# Side-chain replacements in a minibinder for ribosomal protein bS16

The target is small ribosomal subunit protein bS16 from Alphaproteobacteria.

Target sequence: MALAIRLMRKGAKKRPFYRIVVAEKDAPRDGRFVDQIGFYNPMVPPDHPERYKIHSERATQWLNNGAKPTDRVHRLLEKEELITPRSIPQQTRNHIPKAERPRKGRGTGRSGSRA

Starting binder: DKEEEYEKVYELIYNKVENYLKNKFTYEKVKKEYKDQIEFFRKAVQTAVEAIKKFAKEYIPSSFSKDEYDDLIEKVELRAIDYIDDFYEEVLNQ

Predicted starting complex, target first:
Amino acid sequence: MALAIRLMRKGAKKRPFYRIVVAEKDAPRDGRFVDQIGFYNPMVPPDHPERYKIHSERATQWLNNGAKPTDRVHRLLEKEELITPRSIPQQTRNHIPKAERPRKGRGTGRSGSRA
Amino acid sequence: DKEEEYEKVYELIYNKVENYLKNKFTYEKVKKEYKDQIEFFRKAVQTAVEAIKKFAKEYIPSSFSKDEYDDLIEKVELRAIDYIDDFYEEVLNQ
Repeated sequence: MALAIRLMRKGAKKRPFYRIVVAEKDAPRDGRFVDQIGFYNPMVPPDHPERYKIHSERATQWLNNGAKPTDRVHRLLEKEELITPRSIPQQTRNHIPKAERPRKGRGTGRSGSRA
Repeated sequence: DKEEEYEKVYELIYNKVENYLKNKFTYEKVKKEYKDQIEFFRKAVQTAVEAIKKFAKEYIPSSFSKDEYDDLIEKVELRAIDYIDDFYEEVLNQ
């Protein structure tokens, strides 16, 4: 079972808000998740105490169980010192976060389709 | 191939969103018009979301699935938020 730690958008269309969730790698982006370990609120400044929260013990347990954070979640975990920083000295995540396999969630039947 | 098309559409839309934000928020305007950071971030993020919606309608092919569409929008949104963070940090440090 390949688990990922990723952002799940739950805010209104004009007010983004993200949950930080653990889900199966192929699960639909707004589908079922195994656990919620925090949130990320981009509507407040980056130093604001409510910009993000991470449940440290739960995050550590999932990382130890092999869950793979996406690039954005990895940066949050680095700020909380829950994961070793990556060596990316020249620039942050460049212009694209690599699209993780967003559309091929094998939801059900034959071809979750969508590709 | 399909991943290559996704990335091309993503970059196109992000570049248009970034240019839209640059035109709406200059250093001088932000320093003068926004007294607190929360008001700025709220306005800037809302502006980015509106721009993304506009450019997504114009440039995302109808062949994209709902999952591809929503994923692209989310990725552009998150990158635009990075731009807004970096921009305001520069304003505060000047």

All structures and outcomes here are computed rather than measured, with each effect inferred by comparing predicted interfaces.

## E74D and L78A

What happens when E74D and L78A shorten two side chains on the binder's helix 4? The predicted effect is strongly negative. In the starting design, E74 forms a salt bridge with target R29 and rests against target Y18, while L78 lies against target L7 and Y18. The mutant cannot be placed reliably, so lost reach and hydrophobic contact are only a likely explanation. The starting design remains the current lead.

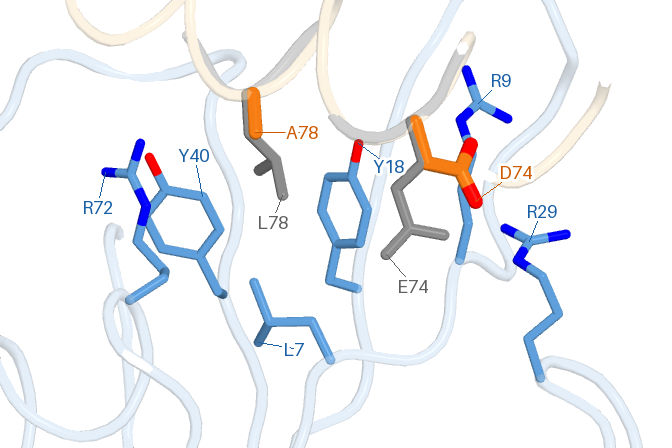
E74D and L78A overlaid on the earlier pose, with old side chains gray, new ones orange and target residues, including L7, Y18 and R29, blue. Throughout, dashed lines are the polar contacts of just the one model drawn; the text counts only contacts that most of the models share.

## F41L and D70Y

How do F41L on helix 3 and D70Y on helix 4 fare? They are predicted to be harmless, but bring no gain and are not kept. Leucine holds target V44 and P45 but gives up the phenylalanine's contact with P46. Tyrosine settles against target R29, which aspartate only grazed, so gains and losses may cancel.

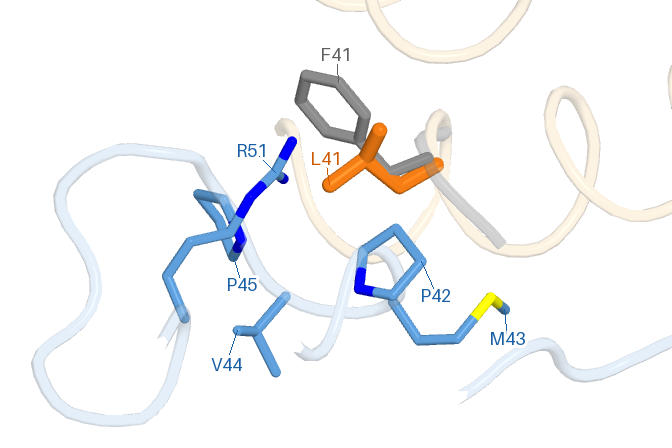
F41L near target M43, V44 and P45, with the old binder overlaid on the new pose.

## E50I and I81Q

What about E50I on helix 3 with I81Q on helix 4? The modelled interaction is about as strong as before, and the current lead stays. I50 leans on target K14, which glutamate hardly reached. Q81 preserves the contact with target P42 and adds hydrogen bonds to target Y18 and Y40, perhaps just repaying the cost of taking an amide out of water.

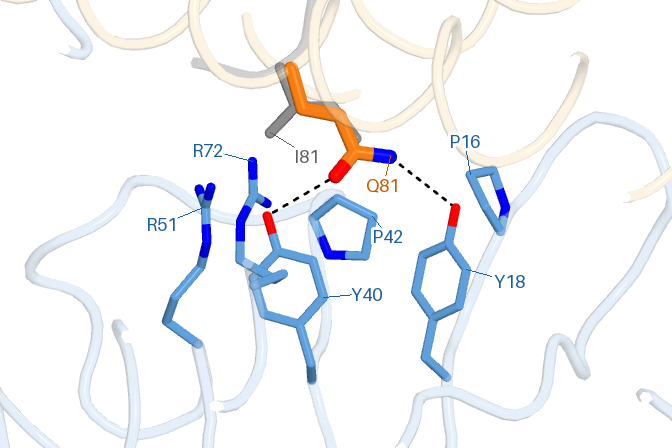
I81Q with target Y18, Y40 and P42.

## D67E and D82H

Suppose helix 4 takes D67E and D82H: what follows? This mutant is predicted to bind far more weakly and is dropped. D82 forms salt bridges with target R72 and R75, whereas histidine manages only a hydrogen bond to R72. Position 67 loses just a glancing contact with target R29, making the lost bridges the likelier cause, though neither replacement is tested alone.

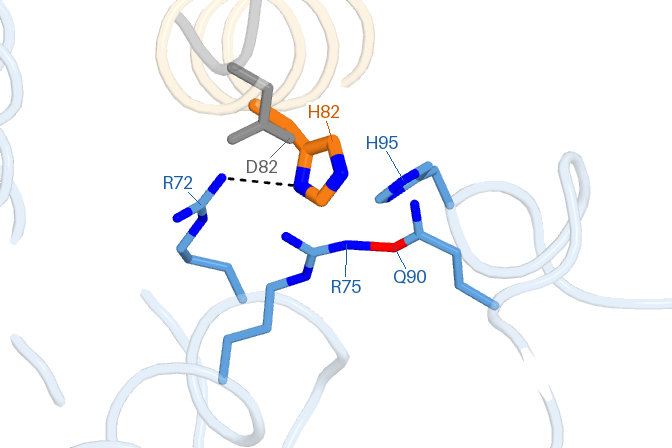
D82H with target R72 and R75.

## R42M, I81D and D85L

How does the calculation treat R42M on helix 3 alongside I81D and D85L on helix 4? It strongly disfavors them, and none is kept. R42 sat near the like-charged target R15, I81 covered target P42, and D85 paired with target R51. No dependable pose emerges, but putting charge against a proline and removing a salt bridge could outweigh any relief from repulsion.

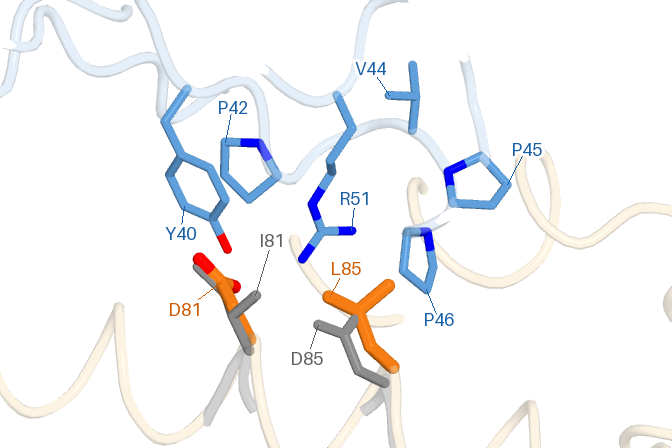
I81D and D85L overlaid on the earlier pose, near target P42, P46 and R51.

## D70Q, D71W and E74V

What if D70Q, D71W and E74V neutralize three acids on helix 4? The modelled interaction gets much weaker, so the current lead stands. Both aspartates only brushed target R29, while E74 made a salt bridge with it. The new contacts are uncertain, but this arginine plausibly needs an acidic partner.

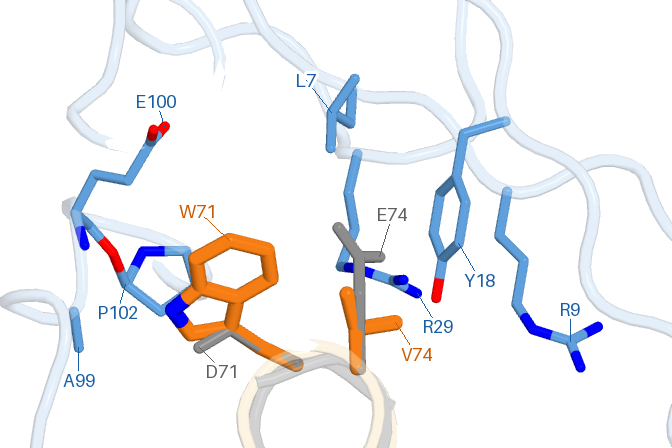
D71W and E74V overlaid on the earlier pose, near target R9, Y18 and R29.

## E11V, E68I and K75R

Do E11V on helix 1, and E68I and K75R on helix 4, make a difference? The predicted effect is neutral, and they are left behind. None of the original residues holds a steady contact with the target. Afterward only the binder's R75 does, against target R101, where like charges may offset the packing.

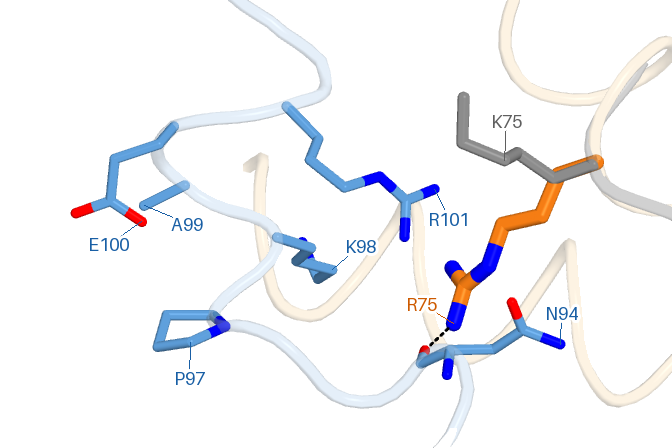
Binder K75R with target A99, E100 and R101.

## Y10A and E11L

What comes of Y10A and E11L, both on helix 1? Predicted binding hardly changes, and the current lead is retained. Both positions go from no lasting contact to skimming target I96, which binder R79 now also meets. These peripheral contacts appear to count for little.

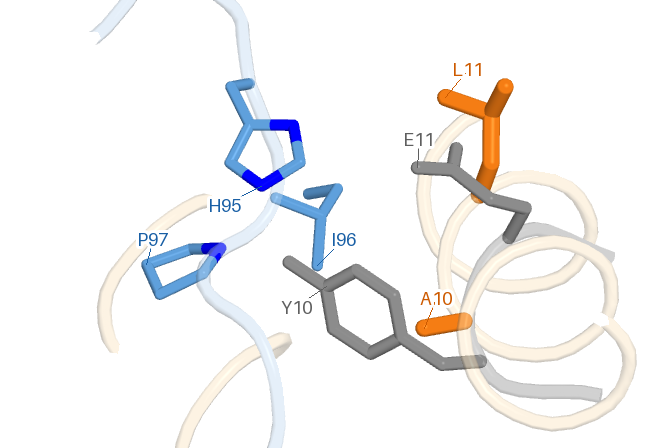
Y10A and E11L with target H95, I96 and P97.

## I38V, L78D and D82A

Where does I38V on helix 3, with L78D and D82A on helix 4, take the design? The combination is predicted to be very harmful and is discarded. V38 keeps target P45 but loses H48. D78 gains a salt bridge to target R72 at the expense of leucine's packing with L7 and Y18, and A82 bridges to neither target arginine. Binder E77 also loses target R9 as the pose moves. The new charge pairing apparently cannot cover these losses.

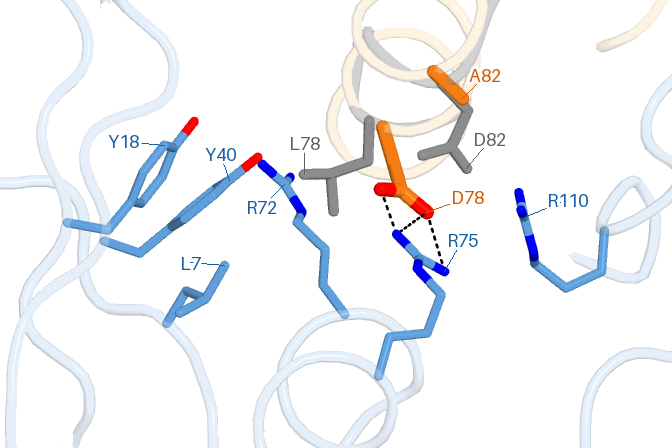
L78D and D82A with target L7, Y18, R72 and R75.

## Q46S and V49A

What happens when Q46S and V49A trim helix 3? The mutant is predicted to bind more tightly and becomes the current lead. Q46 only grazed the target, but serine forms a hydrogen bond to the backbone of target K14. Alanine keeps valine's contact with target P16 and adds K14, which also gains a salt bridge from binder E50. Smaller side chains may let the helix settle closer to this loop, although the credit belongs to the pair.

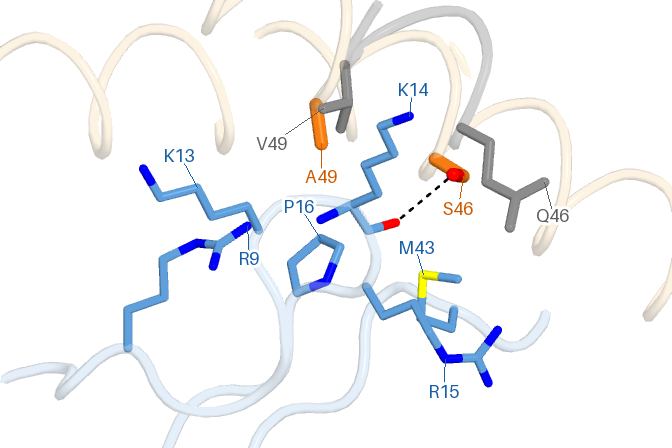
Q46S and V49A with target K14, R15 and P16.

## E50S and D82E

On this new background, what do E50S on helix 3 and D82E on helix 4 do? The modelled interaction gets weaker, and both are set aside. Serine gives up the salt bridge to target K14. E82 still bridges target R72 and R75, but binder L78 no longer packs against R72. Either the missing charge or the longer acid could be responsible.

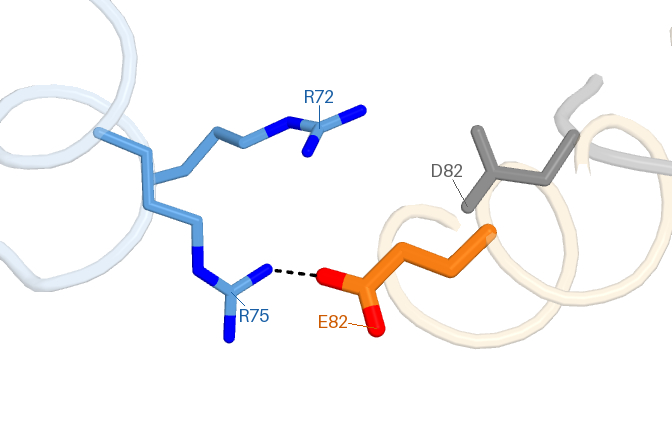
D82E with target R72 and R75.

## V45P, E50D and E77Q

How about V45P and E50D on helix 3, plus E77Q on helix 4? The predicted effect is negative, so the current lead holds. D50 retains the bridge to target K14, but P45 of the binder loses target P42, and proline tends to distort helices. Q77 still touches target P16 while losing the salt bridge to R9 and the hydrogen bond to Y18. Binder E74 takes over both, seemingly without making up the difference.

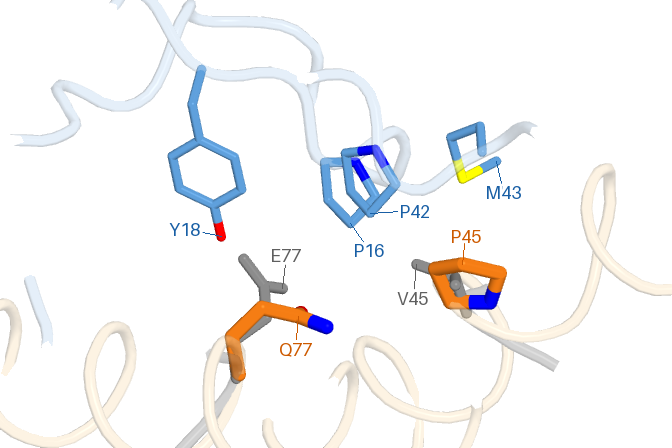
V45P and E77Q near target P16, Y18, P42 and M43, with the old binder overlaid on the new pose.

## D71H and E74D

Which way do D71H and E74D on helix 4 move the prediction? They are disfavored by the calculation and not adopted. In the current lead, both acids form salt bridges with target R29. Histidine loses that contact, while D74 keeps its bridge but trades packing on target Y18 for R9 and R29. A looser hold around this arginine and tyrosine may explain the decline.

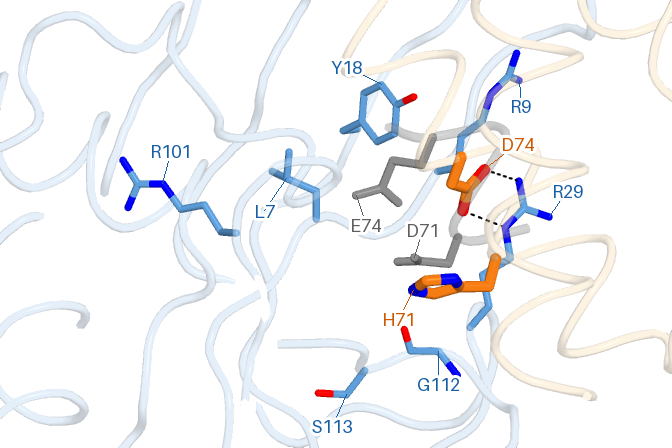
D71H and E74D with target R9, Y18 and R29.

## Y6T and E77R

What should we expect from Y6T on helix 1 and E77R on helix 4? Predicted binding is much weaker, and the mutant is abandoned. T6 loses the tyrosine's contact with target A99. R77 still reaches target P16 and Y18, but now faces R9 with a like charge, and binder E74 loses its bridge to target R29. The charge reversal is the more probable cause.

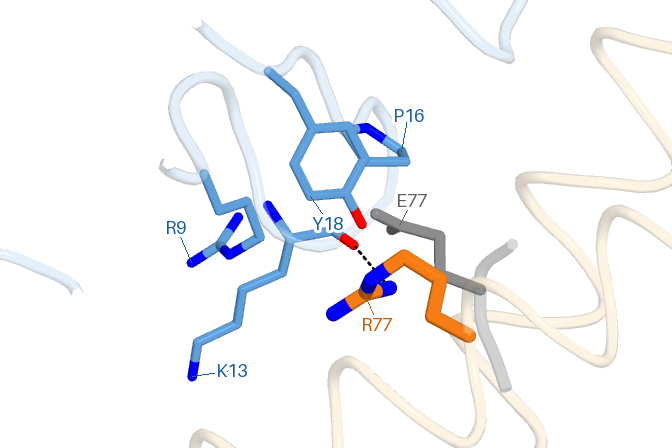
E77R with target R9, P16 and Y18.

## F41V, K53S and D71M

What results from F41V and K53S on helix 3 together with D71M on helix 4? They are predicted to be helpful, and all three enter the current lead. Valine keeps target V44 and P45 and exchanges P46 for M43. Serine stays against target K13 without lysine's repelling charge. Methionine lies along target R29 without the former salt bridge, while binder D67 gains a hydrogen bond to that arginine's backbone. Reduced repulsion may contribute, but no replacement is isolated.

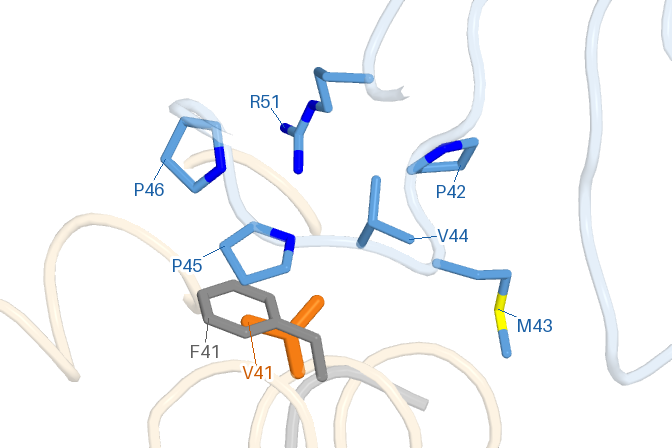
F41V with target M43, V44, P45 and P46.

## V45M and D82Y

How does the binder respond to the larger side chains of V45M on helix 3 and D82Y on helix 4? The modelled interaction weakens sharply, and neither is kept. Methionine loses target P16, as does the nearby binder A49. Tyrosine touches target R72 and H95 and hydrogen-bonds to R72, probably a poor substitute for salt bridges to R72 and R75.

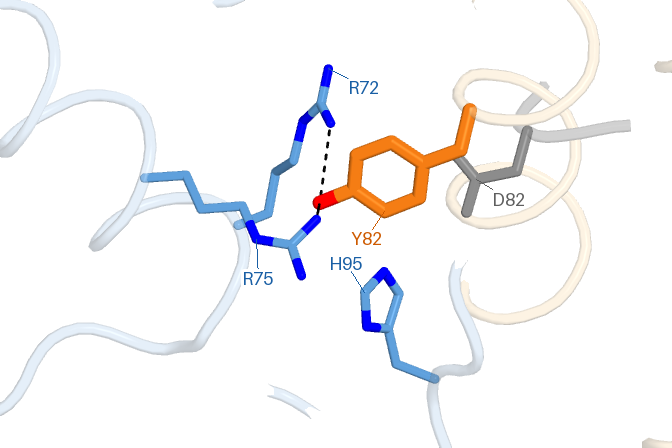
D82Y with target R72, R75 and H95.

## S53D and I81L

What do S53D on helix 3 and I81L on helix 4 bring? The predicted effect is strongly negative, leaving the current lead in place. D53 adds a salt bridge to target K13, and leucine covers target P42 as isoleucine did, so the local contacts do not explain the result. Losses elsewhere may matter: binder Q37, A49 and L78 stop packing against target P45, P16 and R72, respectively.

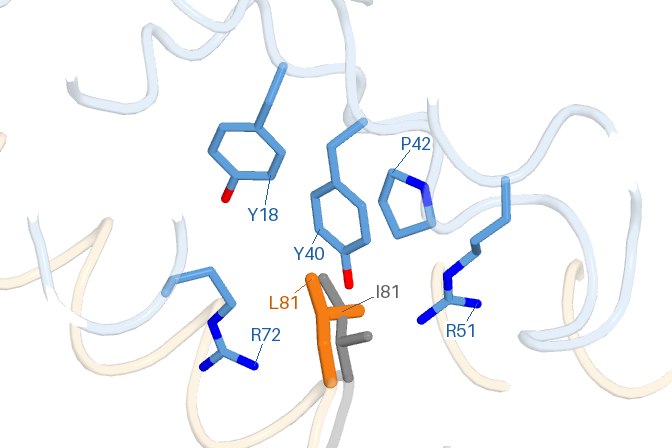
I81L with target Y18, Y40 and P42.

## What the predictions favor against bS16

The best design carries F41V, Q46S, V49A, K53S and D71M, and is predicted to bind far more tightly than the start, with a confidently modelled interface.

Final binder: DKEEEYEKVYELIYNKVENYLKNKFTYEKVKKEYKDQIEFVRKAVSTAAEAISKFAKEYIPSSFSKDEYDMLIEKVELRAIDYIDDFYEEVLNQ

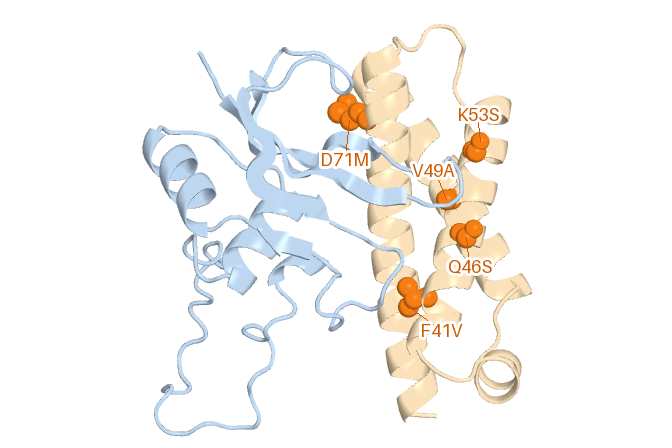
The whole final complex, with the target pale blue, the binder pale orange and side chains that differ from the start as orange spheres.

On helix 4, the predictions favor acids facing the target's arginines: binder E74 with R29, E77 with R9, D82 with R72 and R75, and D85 with R51. Among them, binder L78 covers target L7 and Y18, and I81 covers target P42, where glutamine also appears tolerated.

On helix 3, they favor compact side chains against the target's loops. Binder V41 and V45 fit the target stretch from P42 to P45, while binder S46, A49 and S53 suit the loop holding target K13, K14 and P16.

The predictions argue against removing or reversing the central acids, shrinking or charging binder L78, and putting proline or methionine at binder position 45. Even mutants containing the conservative E74D, D82E or I81L are disfavored. Because every mutant combines replacements, these preferences remain inferences about each individual position.